Interviewer: The target is an Acinetobacter DUF551 domain-containing protein: MDIQRIKELALANGFKLKEQVSGNMDLNAYVYDFANAIEREVKAQAVPEWISVEDNLPEFDVPVLATNMKFKEGKFWWVFERCDSDDGWVWSRFGSCLNEAYCDDYEITHWMPLPNAPQEPAND

The starting nanobody, numbered sequentially along its chain, is: QVQLQESGGGLVQPGGSLRLSCAASGRTFNIISMSWFRQAPGKEREFVAVAVWRGGYTFYADSVQGRFTVSRDDAKNTVYLQMNSLKPEDTAVYYCAIAQRDESGKRENYWGQGTQVTVSA

Modelled complex:
Amino acid sequence: MDIQRIKELALANGFKLKEQVSGNMDLNAYVYDFANAIEREVKAQAVPEWISVEDNLPEFDVPVLATNMKFKEGKFWWVFERCDSDDGWVWSRFGSCLNEAYCDDYEITHWMPLPNAPQEPAND
Amino acid sequence: QVQLQESGGGLVQPGGSLRLSCAASGRTFNIISMSWFRQAPGKEREFVAVAVWRGGYTFYADSVQGRFTVSRDDAKNTVYLQMNSLKPEDTAVYYCAIAQRDESGKRENYWGQGTQVTVSA
């Protein structure tokens, strides 16, 4: 977030410009420092990260990227779904859980949402 | 009840192409996906491809990636499988399957009767 936008938001929310050591009228430096700290915190929360299955589970029927972190990096991540069954649910590669005989039961520890499917670019 | 009817199978030479169709009829409500599976003689039925309704994703088995393309026609509740660069190991009965949720939210899966694809010189 740039300096001009921070100033606009601060003024809209009751902050005042004050004379600085330079003689210029501006927000106090700690207002910019606070705004940047808040932005950093929000962006860290918004950065895509692996979600532990112990913390949250995706909806059924939704393809997600999933992995087992116990297998070390680079080994195993793929598109999975939570697939419900009579005994609860299992992790299965998406599309393979259409028949209980074909339903894989993977041990998954973490997942994240997929991005939107690619779309053809608009023609020129 | 949902009924699935596959069509488009047949005999083709290696390197050839076929296009399979699968039309869903009857009581469809919330379609999750429509998929293709295949079963060669003496082998277990295996996943081939899936078209996901929500989000428009498609996924393929490694053995067909880059050669087969699944597509759908939402107005007809129909899925297609375009099979290019066919090989003798693609010889199998191809089955269409649908996963959906009924009006009460219960997951339902239905299978077609299959269509034979034979790739032979």
């Amino acid at each position: 977030m740039d300096i001009q936008r921070i100033k606009e938001l601060a003024l809209a929310n009751g902050f005042k410009l004050k004379e600085q050591v330079s003689g210029n009228m501006d927000l106090n430096a700690y207002v910019y420092d606070f705004a940047n700290a808040i932005e950093r915190e929000v962006k860290a929360q918004a950065v895509p990260e692996w979600i532990s299955v112990e913390d949250n589970l995706p909806e059924f029927d939704v393809p997600v990227l999933a992995t087992n972190m116990k297998f070390k990096e680079g080994k195993f991540w793929w598109v999975f779904e939570r697939c419900d069954s009579d005994d609860g649910w299992v992790w299965s590669r998406f599309g393979s859980c259409l028949n209980e005989a074909y339903c894989d039961d993977y041990e998954i520890t973490h997942w994240m949402p997929l991005p939107n499917a690619p779309q053809e670019p608009a023609n020129d | 009840q949902v009924q699935l009817q596959e069509s488009g199978g047949g005999l083709v030479q290696p390197g050839g192409s076929l296009r399979l169709s699968c039309a869903a009829s009857g009581r469809t409500f919330n379609i999750i996906s429509m998929s293709w599976f295949r079963q060669a003689p003496g082998k277990e039925r295996e996943f081939v491809a899936v078209a996901v309704w929500r989000g428009g994703y498609t996924f393929y088995a490694d053995s067909v990636q880059g050669r087969f393309t699944v597509s759908r026609d939402d107005a007809k509740n129909t899925v297609y499988l375009q099979m290019n660069s066919l090989k003798p190991e693609d010889t199998a009965v191809y089955y269409c399957a649908i996963a959906q949720r009924d009006e009460s939210g219960k997951r339902e899966n239905y299978w077609g009767q299959g269509t034979q694809v034979t790739v032979s010189a």

Designer: All structures, and the effect of every mutation, are inferred from a model's predictions rather than measured.

Interviewer: What do p.Ala99Asp and p.Arg101Lys do in the binder's CDR3?

Designer: Ala99 grazes target Leu98, and Arg101 forms salt bridges with target Asp61 and Asp84. The variant is predicted to bind far worse, with no reliable pose. A charge beside leucine or lysine's shorter reach could be responsible.

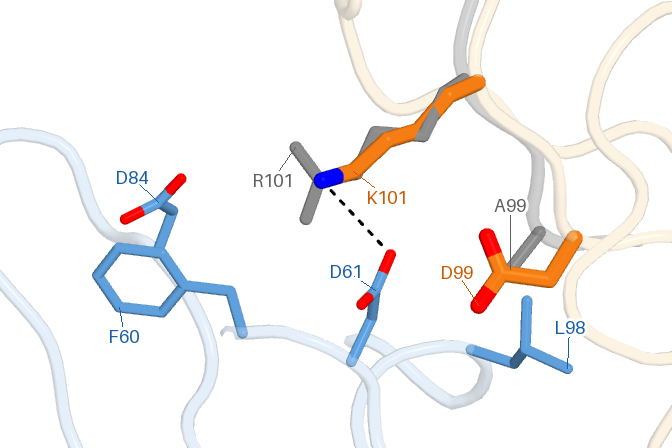
Mutations p.Arg101Lys and p.Ala99Asp, with old side chains gray, new ones orange, and target residues including Asp61, Asp84 and Leu98 blue. Only one of the repeated predictions is pictured each time, with dashes for its possible hydrogen bonds; some don't hold up in repeat predictions, and the text doesn't count them.

Interviewer: What about p.Ser33Thr, p.Phe59Lys and p.Ala99Phe?

Designer: Ser33 and Ala99 skim target Leu98, while Phe59 in CDR2 rests against target Pro63, Val79 and Phe94. Predicted affinity is much lower, and the complex is uncertain. Lysine may suit that hydrophobic patch poorly.

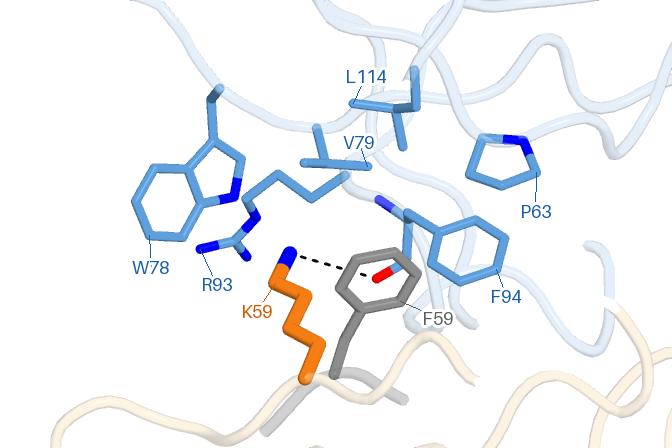
Mutation p.Phe59Lys with target Pro63, Val79 and Phe94.

Interviewer: And p.Tyr57Gly alone?

Designer: Tyr57 in CDR2 contacts target Pro63, Leu114 and Ala117 and hydrogen-bonds to the Pro115 backbone. Binding is far less likely, by the model. No clear pose emerges, probably because glycine removes the whole side chain and loosens the loop.

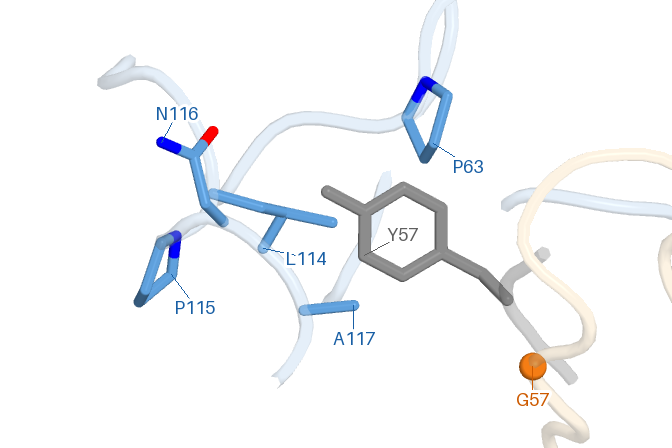
Mutation p.Tyr57Gly with target Pro63, Leu114 and Pro115.

Interviewer: How does the trial of p.Ser33Ile, p.Phe59Ile and p.Asn109Val go?

Designer: Ser33 brushes target Leu98, Asn109 lies against it, and Phe59 covers the hydrophobic patch. Predicted affinity falls sharply. Without a dependable structure, I cannot separate the effects of the three branched replacements.

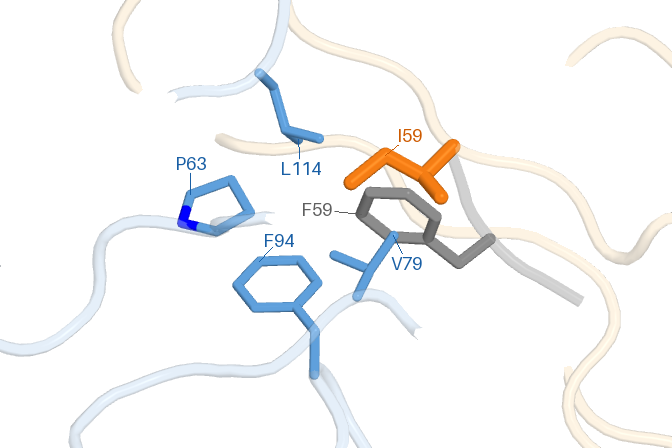
Mutation p.Phe59Ile with target Pro63, Val79 and Phe94.

Interviewer: Take p.Phe59Tyr, p.Arg101Tyr and p.Asn109Ser.

Designer: The original residues meet the target's hydrophobic patch, two aspartates and Leu98, respectively. The model predicts much worse binding and cannot place the nanobody reliably. Losing Arg101's positive charge is one plausible cause.

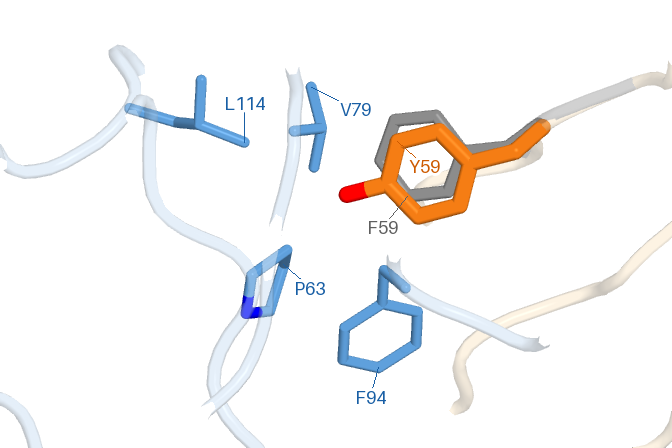
Mutation p.Phe59Tyr, laid onto the earlier pose, with target Pro63, Val79 and Phe94.

Interviewer: What happens with p.Ser35Ile, p.Gly56Arg and p.Arg107Ser?

Designer: Ser35 lightly touches target Gly95 and Leu98, Gly56 grazes target Ala117, and Arg107 pairs with target Asp61 and Glu81. Modelled affinity is far lower, with no settled pose. Serine cannot replace those salt bridges, which may contribute.

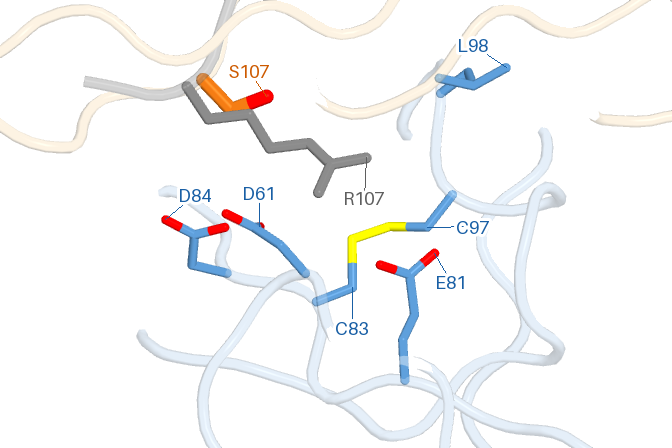
Mutation p.Arg107Ser, laid onto the earlier pose, with target Asp61 and Glu81.

Interviewer: And p.Tyr57Gln with p.Asn109Ser?

Designer: Tyr57 lies by target Pro63 and Leu114 to Ala117, and Asn109 against target Leu98. This pair is predicted to bind better and becomes the incumbent, the design carried forward. Gln57 keeps the bond to target Pro115 and contacts Asn116. Ser109 adds hydrogen bonds to the target backbone at Leu98 and Asn99. Its small hydroxyl side chain may fit more closely, though neither mutation is isolated.

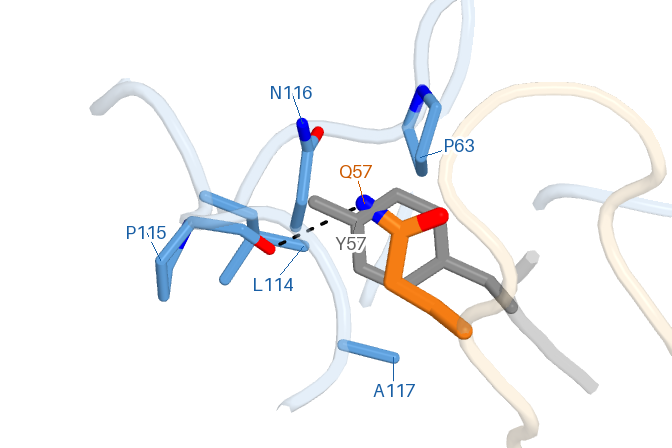
Mutation p.Tyr57Gln with target Pro115 and Asn116.

Interviewer: What of p.Ser33Pro, p.Gln57Tyr and p.Ser109Asn?

Designer: Ser33 now contacts target Phe94, while Gln57 and Ser109 make those backbone bonds. The variant is far less likely to bind, by the model, and lacks a clear pose. It amounts to the starting design plus proline, suggesting that proline distorts CDR1.

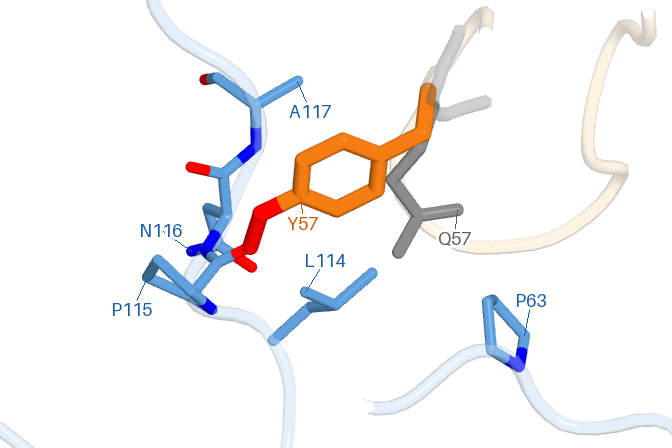
Mutation p.Gln57Tyr with target Pro115 and Asn116.

Interviewer: How about p.Gly56Glu and p.Arg107Gly?

Designer: Gly56 skims target Ala117. Arg107, besides its salt bridges, touches target Cys83 and bonds to the Cys97 backbone. Predicted affinity drops steeply, leaving the pose unresolved. Removing so well connected an arginine is the likelier cause.

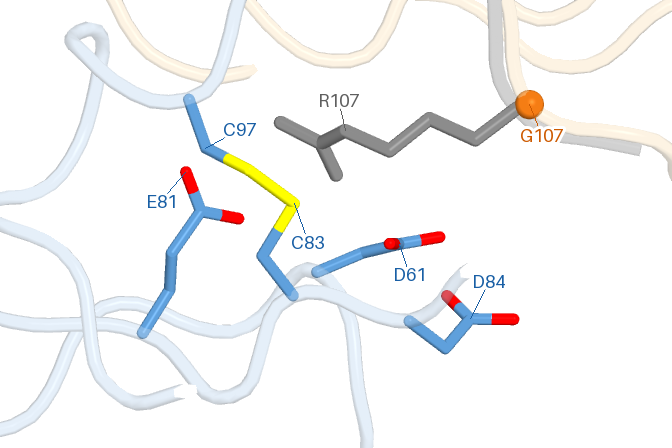
Mutation p.Arg107Gly, laid onto the earlier pose, with target Asp61, Glu81 and Cys97.

Interviewer: Consider p.Gly55Tyr, p.Arg101Ala and p.Arg107Lys.

Designer: Gly55 shares a backbone hydrogen bond with target Ala117, and both arginines engage the target's acidic patch. Predicted binding is much worse, with no convincing complex. Alanine drops a charge and lysine offers fewer hydrogen bonds than arginine, so either could contribute, as could tyrosine's bulk.

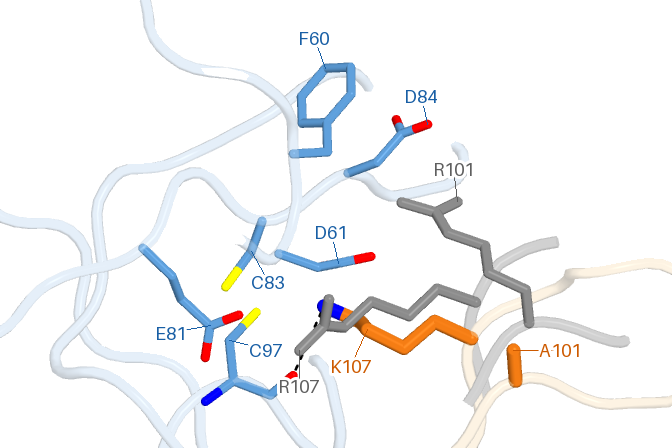
Mutations p.Arg107Lys and p.Arg101Ala with target Asp61, Glu81 and Asp84.

Interviewer: And p.Ser35Thr with p.Arg107His?

Designer: Ser35 now bonds to the backbone of target Gly95, and Arg107 bridges target Asp61 and Glu81. By the model, binding becomes far less likely, and no firm pose appears. Histidine, shorter and mostly neutral, probably cannot sustain those bridges.

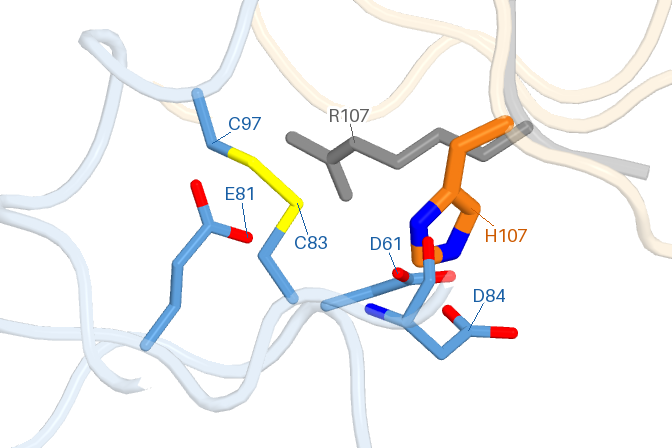
Mutation p.Arg107His, laid onto the earlier pose, with target Asp61 and Glu81.

Interviewer: What comes of p.Ile32Val, p.Ser35Asp and p.Arg101Tyr?

Designer: Ile32 leans on target Asp61, Ser35 bonds to target Gly95, and Arg101 pairs with both target aspartates. Computed affinity is far lower, and the placement is uncertain. A more negative binder may be poorly matched to this acidic surface.

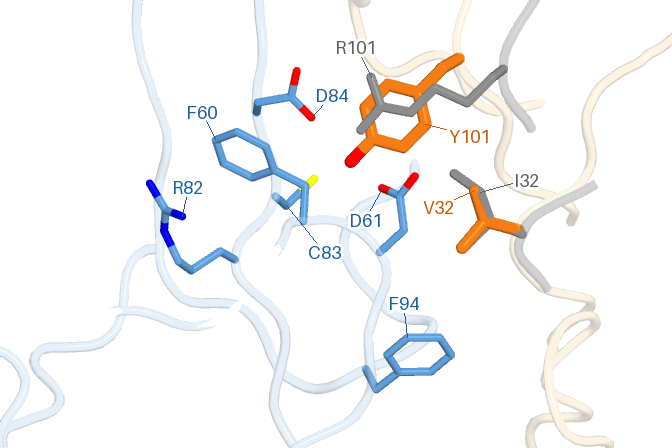
Mutations p.Arg101Tyr and p.Ile32Val, laid onto the earlier pose, with target Asp61 and Asp84.

Interviewer: What about p.Gly55Thr alone?

Designer: Gly55 in CDR2 has that backbone bond to target Ala117. Predicted affinity is higher, making this the incumbent. Yet Thr55 has no steady target contact. Arg107 gains packing against target Cys97 and Ser109 a backbone bond to target Asn99, while Gln57 loses its bond to target Pro115 and Phe59 its packing with target Pro63. The contacts do not clearly explain the gain.

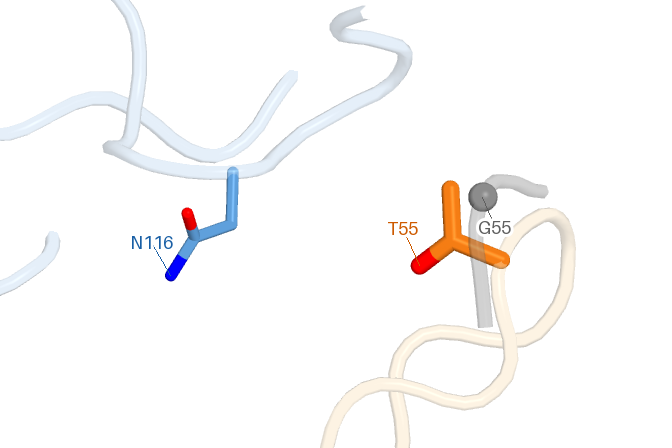
Mutation p.Gly55Thr with target Asn116.

Interviewer: How do p.Val52Leu, p.Gln57Tyr and p.Ser109Asn fare?

Designer: Val52 contacts target Pro63 and Phe94, Gln57 only grazes the target, and Ser109 bonds to target Cys97 and Asn99. The combination is predicted to bind far worse. Tyr57 regains the bond to target Pro115, but Leu52 loses target Phe94, and binder positions 35, 107 and 109 lose hydrogen bonds to the target backbone. The hold along that target loop seems to loosen.

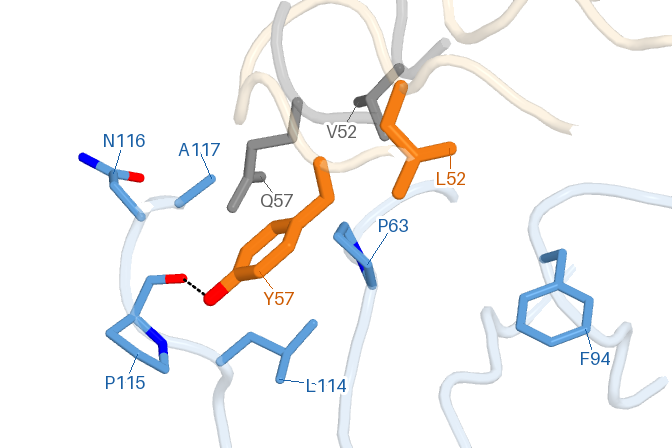
Mutations p.Gln57Tyr and p.Val52Leu with target Pro63, Phe94 and Pro115.

Interviewer: And p.Ser33Phe, p.Val52Ser and p.Gln57His?

Designer: Ser33 touches target Phe94, Val52 touches target Pro63 and Phe94, and Gln57 skims target Pro63, Leu114 and Ala117. This variant is more likely to bind, by the model, and becomes the incumbent. Phe33 spans target Phe94, Gly95 and Leu98, and Ser52 retains target Phe94. His57 settles against the three residues glutamine skimmed and bonds to target Pro115, while Arg54 gains a salt bridge to target Glu59. The rings may cover hydrophobic surface better, but the credit belongs to the whole set.

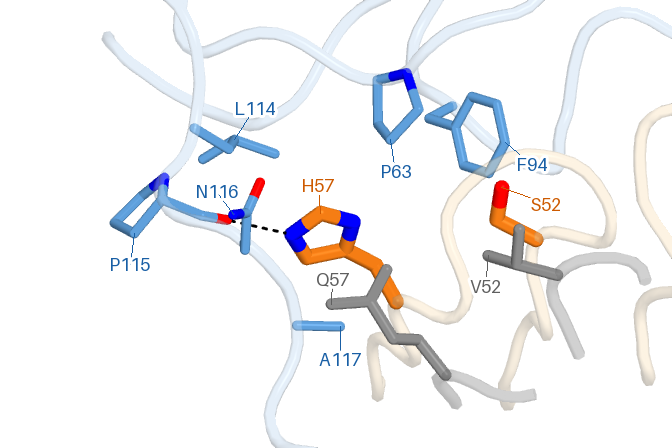
Mutations p.Gln57His and p.Val52Ser with target Pro63, Phe94 and Pro115.

Interviewer: What do p.Phe33Leu, p.His57Asp and p.Ala97Tyr do?

Designer: Phe33 and His57 hold the contacts just described, and binder Ala97 meets target Leu98. Predicted affinity is much lower. Tyr97 adds a bond to the backbone of target Cys97, but Leu33 loses target Leu98 and Asp57 hardly reaches the target. The lost packing may outweigh the new bond.

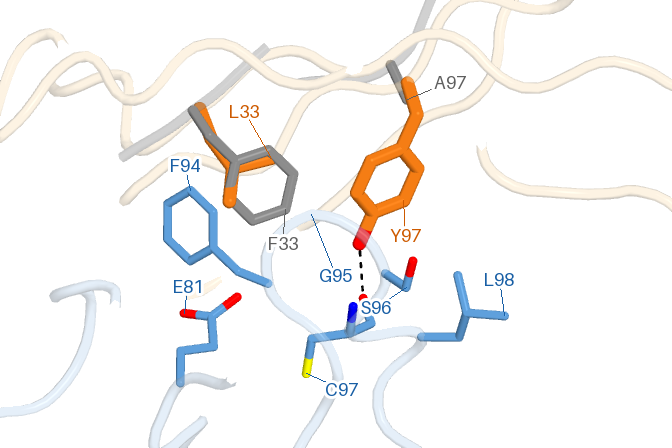
Mutations p.Phe33Leu and p.Ala97Tyr with target Phe94, Cys97 and Leu98.

Interviewer: And the trial of p.Phe59Leu?

Designer: Phe59 now covers target Pro63, Val79, Phe94 and Leu114. Predicted binding is about unchanged, so the incumbent stays. Leu59 keeps target Val79 and Phe94, suggesting that this smaller hydrophobic contact suffices here.

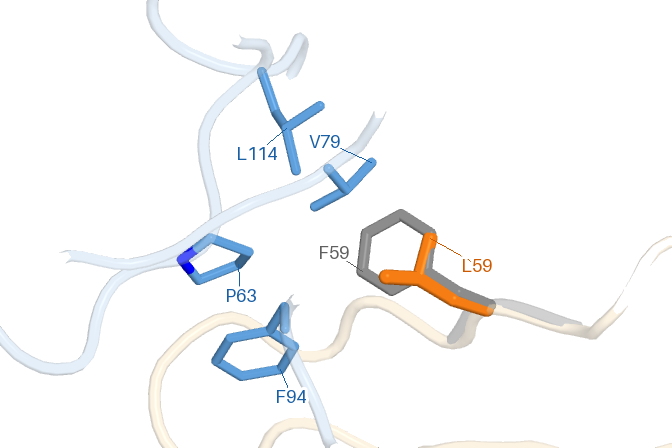
Mutation p.Phe59Leu with target Pro63, Val79, Phe94 and Leu114.

Interviewer: What about p.Ser35Thr with p.Arg107Trp?

Designer: Ser35 bonds to target Gly95, and Arg107 engages target Asp61, Glu81, Cys83 and Cys97. The model expects far worse binding and finds no trustworthy pose. Tryptophan cannot form salt bridges, though threonine may also interfere.

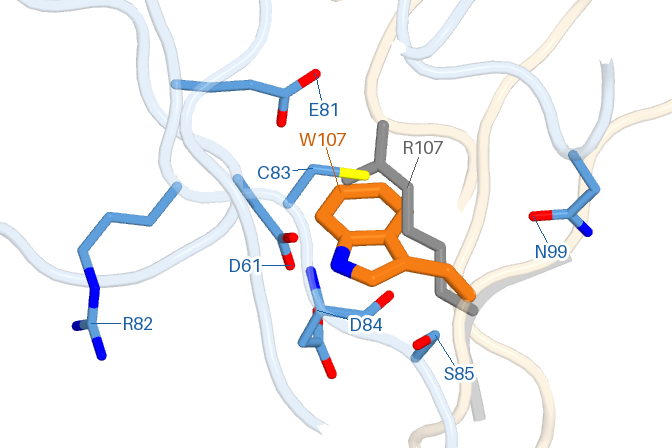
Mutation p.Arg107Trp, laid onto the earlier pose, with target Asp61, Glu81 and Cys83.

Interviewer: Which design is best overall?

Designer: The one carrying p.Ser33Phe, p.Val52Ser, p.Gly55Thr, p.Tyr57His and p.Asn109Ser, predicted to bind far better than the start: QVQLQESGGGLVQPGGSLRLSCAASGRTFNIIFMSWFRQAPGKEREFVAVASWRTGHTFYADSVQGRFTVSRDDAKNTVYLQMNSLKPEDTAVYYCAIAQRDESGKRESYWGQGTQVTVSA

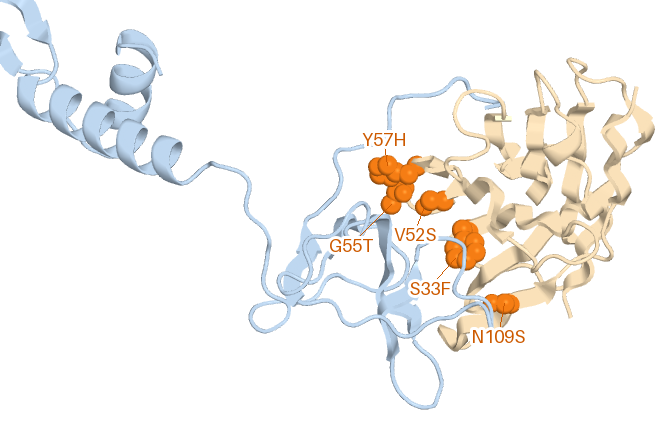
The final complex, with the target pale blue, the binder pale orange and side chains that differ from the start as orange spheres.

Interviewer: So what does this target want from a binder?

Designer: The predictions favor arginines at binder positions 101 and 107, facing target Asp61, Glu81 and Asp84. Every variant replacing either is predicted to bind far worse, although each carries other mutations.

Along the target loop from Phe94 to Asn99, they favor hydrophobic cover from binder Phe33, Phe37, Phe47, Val50 and Trp111, with small serines at 35 and 109 bonding to the target backbone. In CDR2, they favor phenylalanine or leucine at 59, threonine at 55 and, alongside Phe33 and Ser52, a histidine at 57 that both packs and hydrogen-bonds.

They argue against proline at binder position 33 and glycine at 57. Less certainly, since the mutations come in groups, they discourage added negative charge and lysine against the hydrophobic patch.